Interviewer: One residue gives this target its character: an aspartate in a loop, which the starting binder meets with two arginines. The target is the gliding motility protein GldC from Chitinophagaceae, perhaps only one domain of it, and the binder is a 76-residue minibinder.
Target: MHKSTISIDVVLDDNKVPDHISWKASDSSADDAQAAKAMMVAFWDSADKSALRMDLWTKDMMVDEMGDFFYQTLSSMSDTLKRATNYGDLAEDLKAFSKTFNEKFRAKQIAENKAD
Starting binder: GRYPPQGEGNRLYLTMVVYVKGYAKKIADKLKERFSNIRFFDNYKIDPNYLALQFPIEDYEEIRKAVREILKELKK
Which aspartate is it, and what surrounds it?

Designer: It is the target's Asp48, and the binder's Arg64 and Arg68, both on its second helix, form salt bridges with it. Beside it, the binder's first strand pairs with the target strand running from Lys49 to Trp57. The binder's opening loop reaches the target's Asn15 to Pro18 on one side and Met61 to Val63 on the other. All of this is computed: the structures are models, and each verdict comes from a structure prediction model's interface score, not from an assay.

Interviewer: Start in that opening loop, where the binder's Tyr3 makes only slight contact with the target's Met61, Met62 and Val63. What does Tyr3Arg do?

Designer: It comes out ahead in the prediction and becomes the incumbent. Arg3 pairs backbone to backbone with the target's Val63, packs against Val63 and Glu112, and forms a salt bridge with Glu112. The likely reason is charge: arginine can answer that acid, and tyrosine cannot.

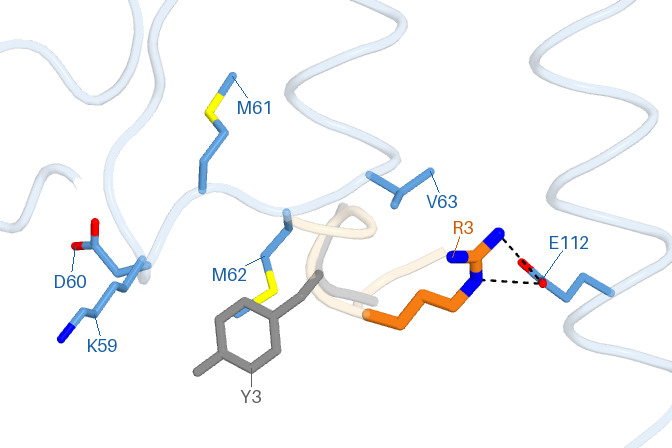
Tyr3Arg on the binder, old side chain gray and new one orange, near the target's Met62, Val63 and Glu112 in blue. In every panel, a dashed line is a polar contact in that particular model; the text follows the consensus of the predictions, so the two can differ.

Interviewer: With Tyr3Arg carried forward, turn to the binder's Arg64 and its salt bridge with Asp48. What about Arg64Glu?

Designer: Predicted affinity is far lower, so the incumbent stays. The model does not place Glu64 with any confidence, and the salt bridge is gone. An acid facing an acid should repel, which probably accounts for much of the drop.

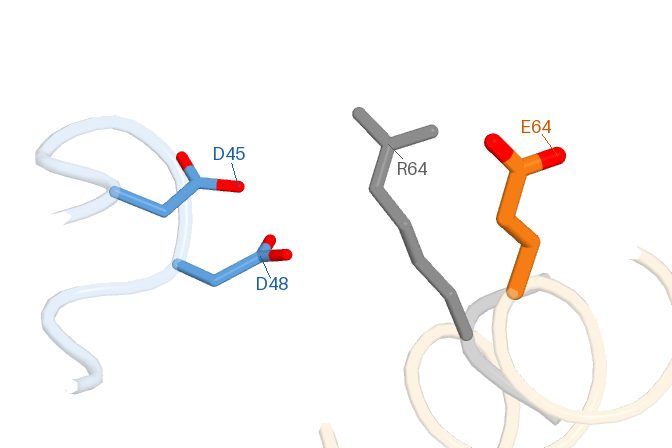
Arg64Glu on the binder, near the target's Asp45 and Asp48.

Interviewer: Val18, on the binder's first strand, packs against the target's Ser50. How does Val18Phe fare?

Designer: Far behind the incumbent in the prediction. Phe18 only grazes Lys49 and Ser50, and the neighboring Tyr19 loses its backbone pairing with Lys49. Small new contacts from Arg2 to Val63 and from Gln6 to Lys59 don't make up for it. A large nonpolar ring seems poorly matched to this polar stretch.

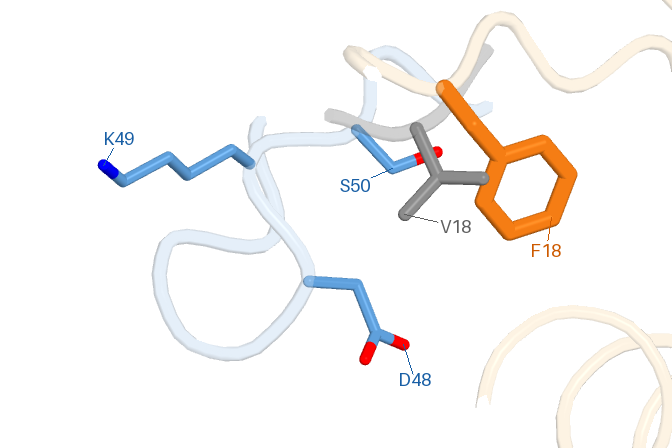
Val18Phe on the binder, near the target's Asp48, Lys49 and Ser50.

Interviewer: Next is the binder's Arg11, in the loop before the first strand. Its side chain hydrogen-bonds to the backbone of the target's Asn15 and packs on Lys16 and Val17. What does Arg11Gln change?

Designer: The variant is inferior by the score. Gln11 keeps the hydrogen bond to Asn15 and the packing on Lys16 but loses Val17. Glutamine is shorter, so reduced reach is a plausible cause. Arg2 and Gln6 again pick up Val63 and Lys59, without rescuing the result.

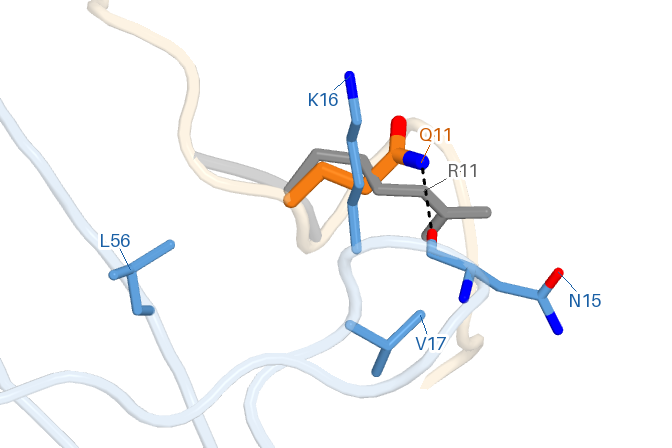
Arg11Gln on the binder, near the target's Asn15, Lys16 and Val17.

Interviewer: Back to Asp48 and its other partner, the binder's Arg68. Does Arg68Tyr hold up?

Designer: It falls behind in the prediction, though not as steeply as the edit at Arg64. Tyr68 still packs against Asp48, but the salt bridge is lost. Contact without a positive charge appears to be worth less here.

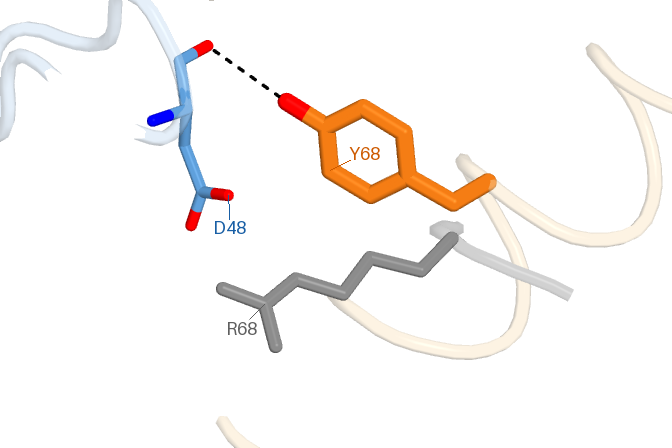
Arg68Tyr on the binder, near the target's Asp48.

Interviewer: In the binder's loop, Asn10 packs on the target's Pro18 and Trp57, and its side chain hydrogen-bonds to Trp57's backbone. What follows from Asn10Phe?

Designer: Predicted affinity is lower. Phe10 leaves Pro18 and Trp57 and makes only faint contact with Lys16, while Arg11 loses its hydrogen bond to Asn15. Gln6 takes over a hydrogen bond and packing at Trp57, yet the score still drops. Phenylalanine's side chain cannot hydrogen-bond as asparagine's does, a likely part of the cost.

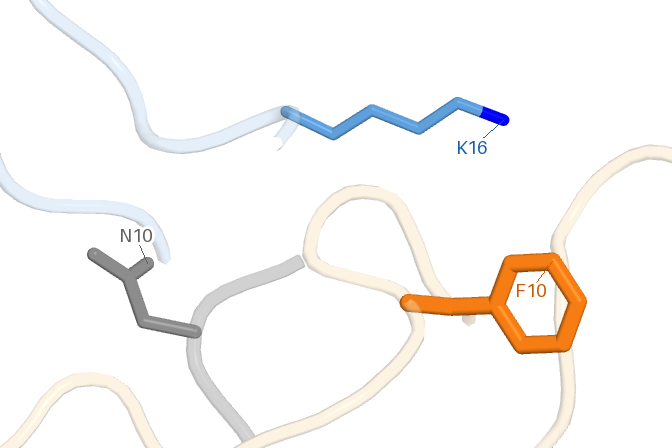
Asn10Phe on the binder, with the old binder laid onto the new pose, near the target's Lys16.

Interviewer: Return to Arg11, this time cut back to a methyl group: Arg11Ala?

Designer: By the score it is inferior to the incumbent. Ala11 gives up the hydrogen bond to Asn15 and the packing on Lys16 and Val17, and touches Pro18 instead. Asn10 loses its own packing on Pro18. The small side chain presumably cannot span what arginine covers.

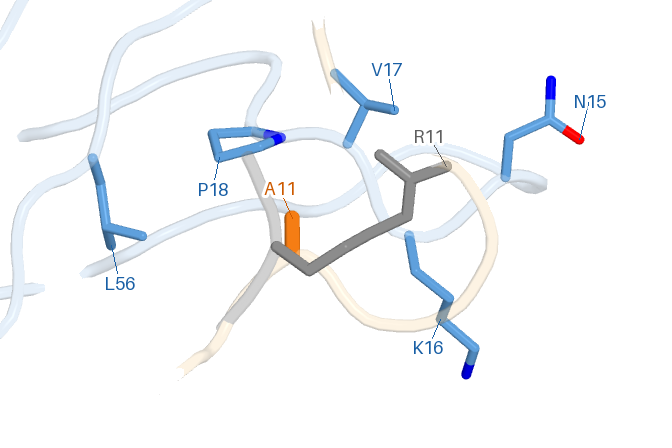
Arg11Ala on the binder, near the target's Asn15, Lys16, Val17 and Pro18.

Interviewer: This variant has two edits. Arg2His falls in the loop, where Arg2 lightly touches the target's Met62 and Asp64, and Arg64Leu falls at the Asp48 salt bridge. How does the pair do?

Designer: It lands far behind in the prediction. His2 keeps a slight contact with Met62, whereas Leu64 loses the salt bridge and scarcely meets Asp48. An uncharged side chain facing Asp48 is the likelier problem, given what Arg64Glu does alone, but the pair doesn't separate the two effects.

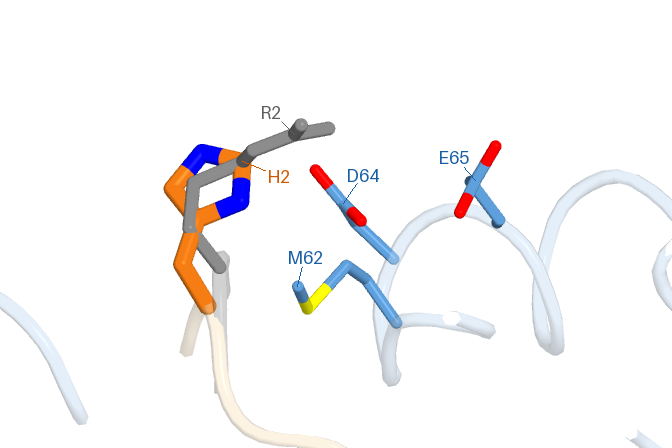
Arg2His on the binder, near the target's Met62, Asp64 and Glu65.

Interviewer: Tyr19, on the binder's first strand, pairs backbone to backbone with the target's Lys49 and packs on it. What is the effect of Tyr19Val?

Designer: Predicted affinity is much lower. Val19 loses both the pairing and the packing, keeping only a trace of contact with Lys49, and Val18 next door comes away from Ser50. Valine is smaller than tyrosine and probably covers the lysine poorly.

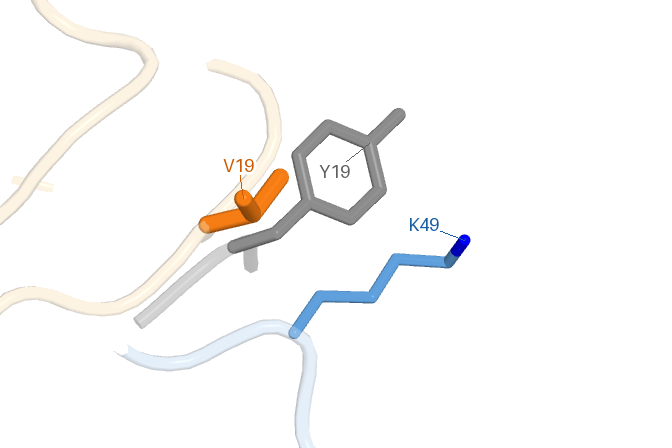
Tyr19Val on the binder, near the target's Lys49.

Interviewer: Position 64 once more, now with a neutral polar side chain: Arg64Asn?

Designer: Far inferior by the score. Asn64 makes no salt bridge and hardly reaches Asp48. Arg2 gains Val63 and Gln6 gains Lys59, to no visible benefit. With no acid brought in this time, the missing positive charge seems costly in itself.

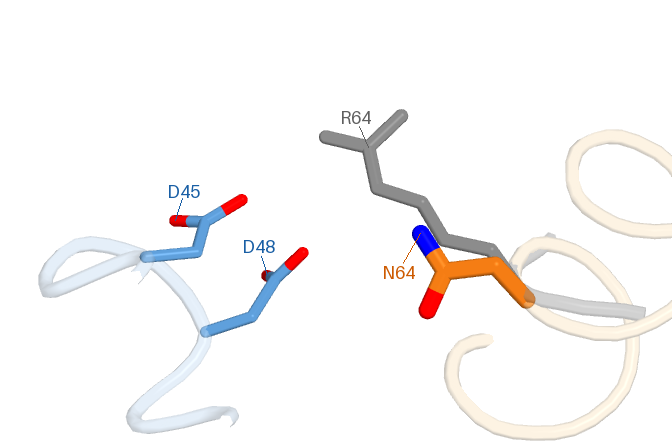
Arg64Asn on the binder, near the target's Asp45 and Asp48.

Interviewer: Val17, on the binder's first strand, works through its backbone, which hydrogen-bonds to the target's Ser50 and pairs with Ala51's backbone. Does Val17His matter?

Designer: Hardly: it scores about level with the incumbent, which stays in place. His17 keeps both backbone bonds, and Gln6 adds packing on Lys59. Since the backbone does the work, the side chain probably counts for little.

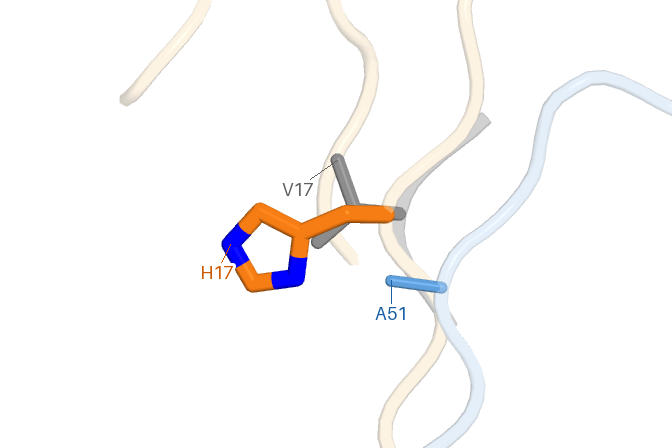
Val17His on the binder, near the target's Ala51.

Interviewer: Asn10 again, this time to a long, charged side chain: Asn10Lys?

Designer: It comes out behind in the prediction. Lys10 packs on Asn15 instead of Pro18 and Trp57, and its hydrogen bond to Trp57's backbone disappears. Arg11 also loses Asn15, while Gln6 moves in at Trp57. Lysine is longer and charged, and this spot appears to suit a compact polar group better.

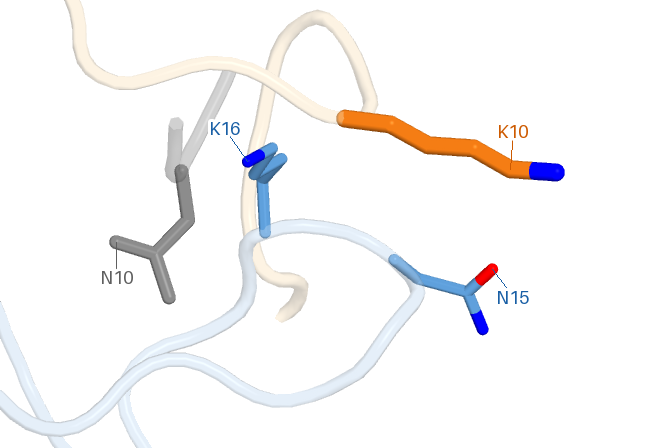
Asn10Lys on the binder, with the old binder laid onto the new pose, near the target's Asn15 and Lys16.

Interviewer: Another pair, Arg11Leu with Val17Ala. What does the prediction say?

Designer: Predicted affinity is lower than the incumbent's. Leu11 still packs on Lys16 and Val17 but loses the hydrogen bond to Asn15, which its nonpolar side chain cannot make. Ala17 keeps both of Val17's backbone bonds, and Leu12 gains packing on Leu56. Suspicion falls on position 11, though the pair does not prove it.

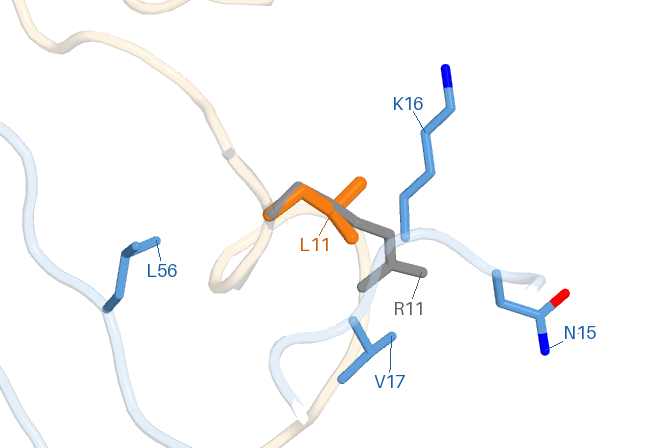
Arg11Leu on the binder, near the target's Asn15, Lys16 and Val17.

Interviewer: Val18 still packs on Ser50 in the incumbent, close to Asp48. What happens with Val18Arg?

Designer: This variant is superior by the score, and its edit joins Tyr3Arg in a new incumbent. Arg18 forms a salt bridge with Asp48, hydrogen-bonds to its backbone, and packs on both Asp48 and Ser50. Val17 loses its bond to Ser50, and Leu12 gains Leu56. A positive charge beside an acid is the probable advantage, one that neither valine nor phenylalanine offers.

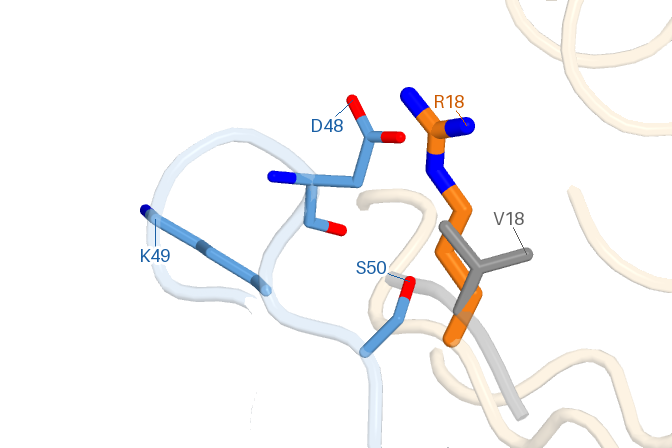
Val18Arg on the binder, near the target's Asp48, Lys49 and Ser50.

Interviewer: Also on the first strand, the binder's Met16 packs on the target's Leu52. How does Met16Gln compare?

Designer: It is about even with the incumbent, so nothing is carried forward. Gln16 keeps Leu52 and adds a hydrogen bond and packing at Ser50. Elsewhere, Leu14 shifts from Leu52 to Met54, Leu12 loses Leu56, and Arg18 loses its hydrogen bond to Asp48's backbone. Gains and losses may simply offset each other.

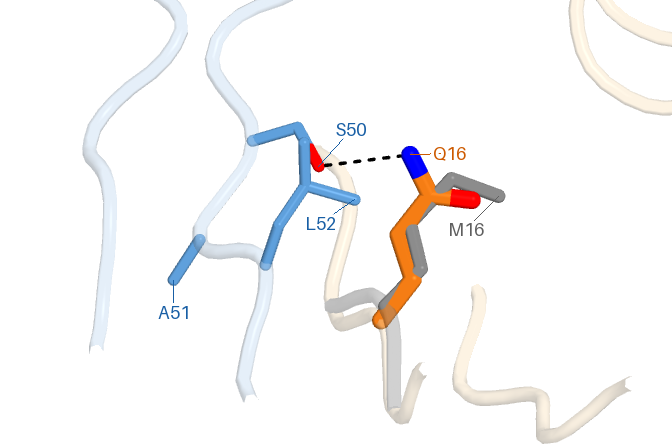
Met16Gln on the binder, near the target's Ser50, Ala51 and Leu52.

Interviewer: In this incumbent, Arg2 pairs with Val63's backbone, packs on Val63 and forms a salt bridge with Glu112. What about Arg2Met?

Designer: The prediction shows little difference, and the incumbent stays. Met2 drops all of those contacts and only brushes Met62 and Asp64. The contacts alone don't explain why so much can go at so little cost.

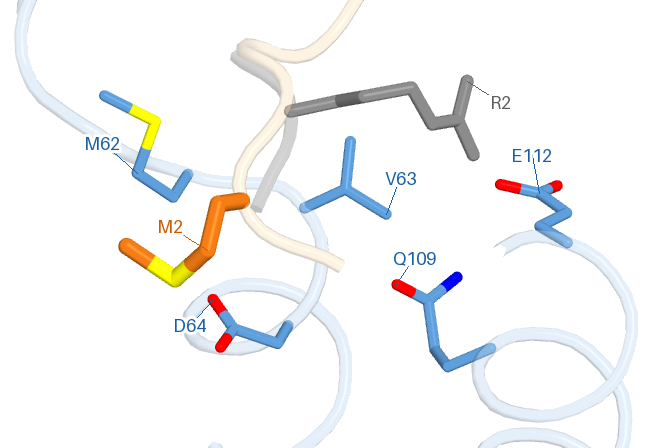
Arg2Met on the binder, near the target's Met62, Val63 and Glu112.

Interviewer: Two nonpolar positions change together here: Leu12Phe, where Leu12 packs on Leu56, and Leu14Asn, where Leu14 packs on Leu52. What is the result?

Designer: The pair is inferior by the score. Phe12 looks richer in contacts, packing on Val10, Leu12 and Leu56 of the target and pairing with Lys16's backbone. Asn14 still packs on Leu52, but Met16 no longer does. A polar asparagine may suit this nonpolar patch poorly, though neither edit is tested alone.

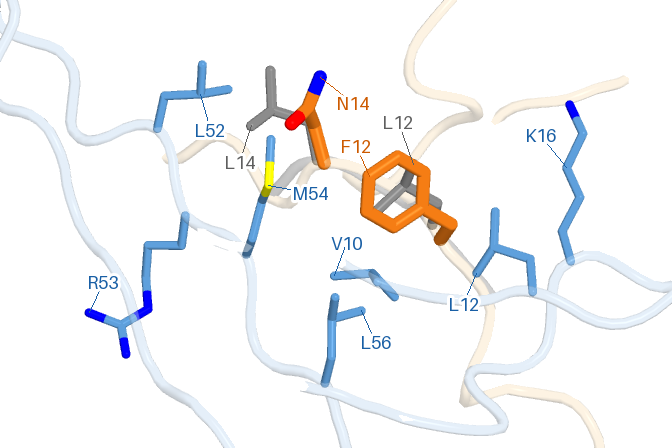
Leu12Phe and Leu14Asn on the binder, near the target's Leu12, Lys16, Leu52 and Leu56.

Interviewer: Another pair: Pro4Phe, in the loop where Pro4 packs on Trp57, Met62 and Val63, and Met16Ile, at the Leu52 contact. Where does it land?

Designer: Ahead in the prediction, so both edits join Tyr3Arg and Val18Arg in the incumbent. Phe4 packs on Trp57, Met61, Val63 and Met66, and pairs with Met61's backbone. Ile16 keeps Leu52, and the binder's Ile57 now reaches Met54. A large aromatic ring plausibly suits this nonpolar pocket, but the credit belongs to the pair.

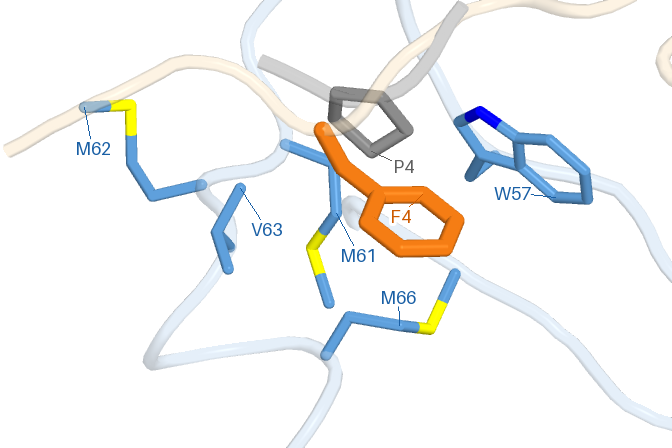
Pro4Phe on the binder, near the target's Trp57, Met61, Val63 and Met66.

Interviewer: On that new incumbent, Asn10Ser is combined with Thr15Gln, where Thr15 pairs with Arg53's backbone. Does the pair change the standing?

Designer: It does not; predicted affinity is lower. Ser10 loses the hydrogen bond to Trp57 and meets Lys16, Val17 and Pro18 only lightly. Gln15 keeps its backbone pairing with Arg53. Serine is probably too short to replace asparagine, although the pair leaves some doubt about Gln15's share.

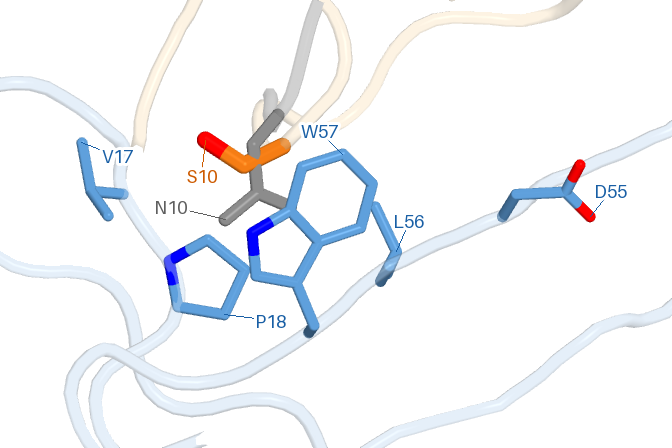
Asn10Ser on the binder, near the target's Val17, Pro18 and Trp57.

Interviewer: Which design stands as the overall best?

Designer: The one carrying Tyr3Arg, Pro4Phe, Met16Ile and Val18Arg, which comes out far ahead of the starting design in the prediction.
Best design: GRRFPQGEGNRLYLTIVRYVKGYAKKIADKLKERFSNIRFFDNYKIDPNYLALQFPIEDYEEIRKAVREILKELKK

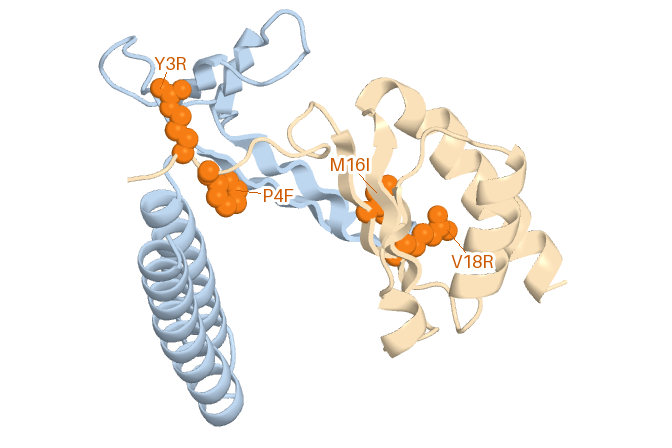
The whole complex, target pale blue and binder pale orange, with the side chains changed by Tyr3Arg, Pro4Phe, Met16Ile and Val18Arg as orange spheres.

Interviewer: So what does this target want from a binder?

Designer: Above all, the predictions favor positive charge around Asp48. Arginine at binder positions 18, 64 and 68 forms salt bridges with it, and Arg64 also reaches Asp45. Every replacement tried at 64 scores far worse, though leucine only appears in a pair. Acidic or neutral side chains there are best avoided, as is a bulky nonpolar one at 18.

Next to that cluster, Tyr19 should stay to cover Lys49. In the loop, Arg11 and Asn10 look hard to replace: the first spans Asn15 to Val17, the second holds Trp57's backbone, and every variant changing either one falls behind, some of them in pairs.

The patch formed by Trp57, Met61, Val63 and Met66 seems to welcome an aromatic side chain at position 4, and Leu52 a nonpolar one at 16, with the caveat that those two edits arrive together. Glutamine at 16 matches methionine, so that position has some freedom. Leucine at 12 and 14 is the safer choice, again judged only from a pair.

Position 17 tolerates histidine because its backbone makes the contacts. Arginine at 3 beats tyrosine, yet in the final model it is Arg2 that holds Glu112, and methionine at 2 costs little in the earlier incumbent. The predictions therefore favor some positive charge near Glu112 without settling which position should supply it.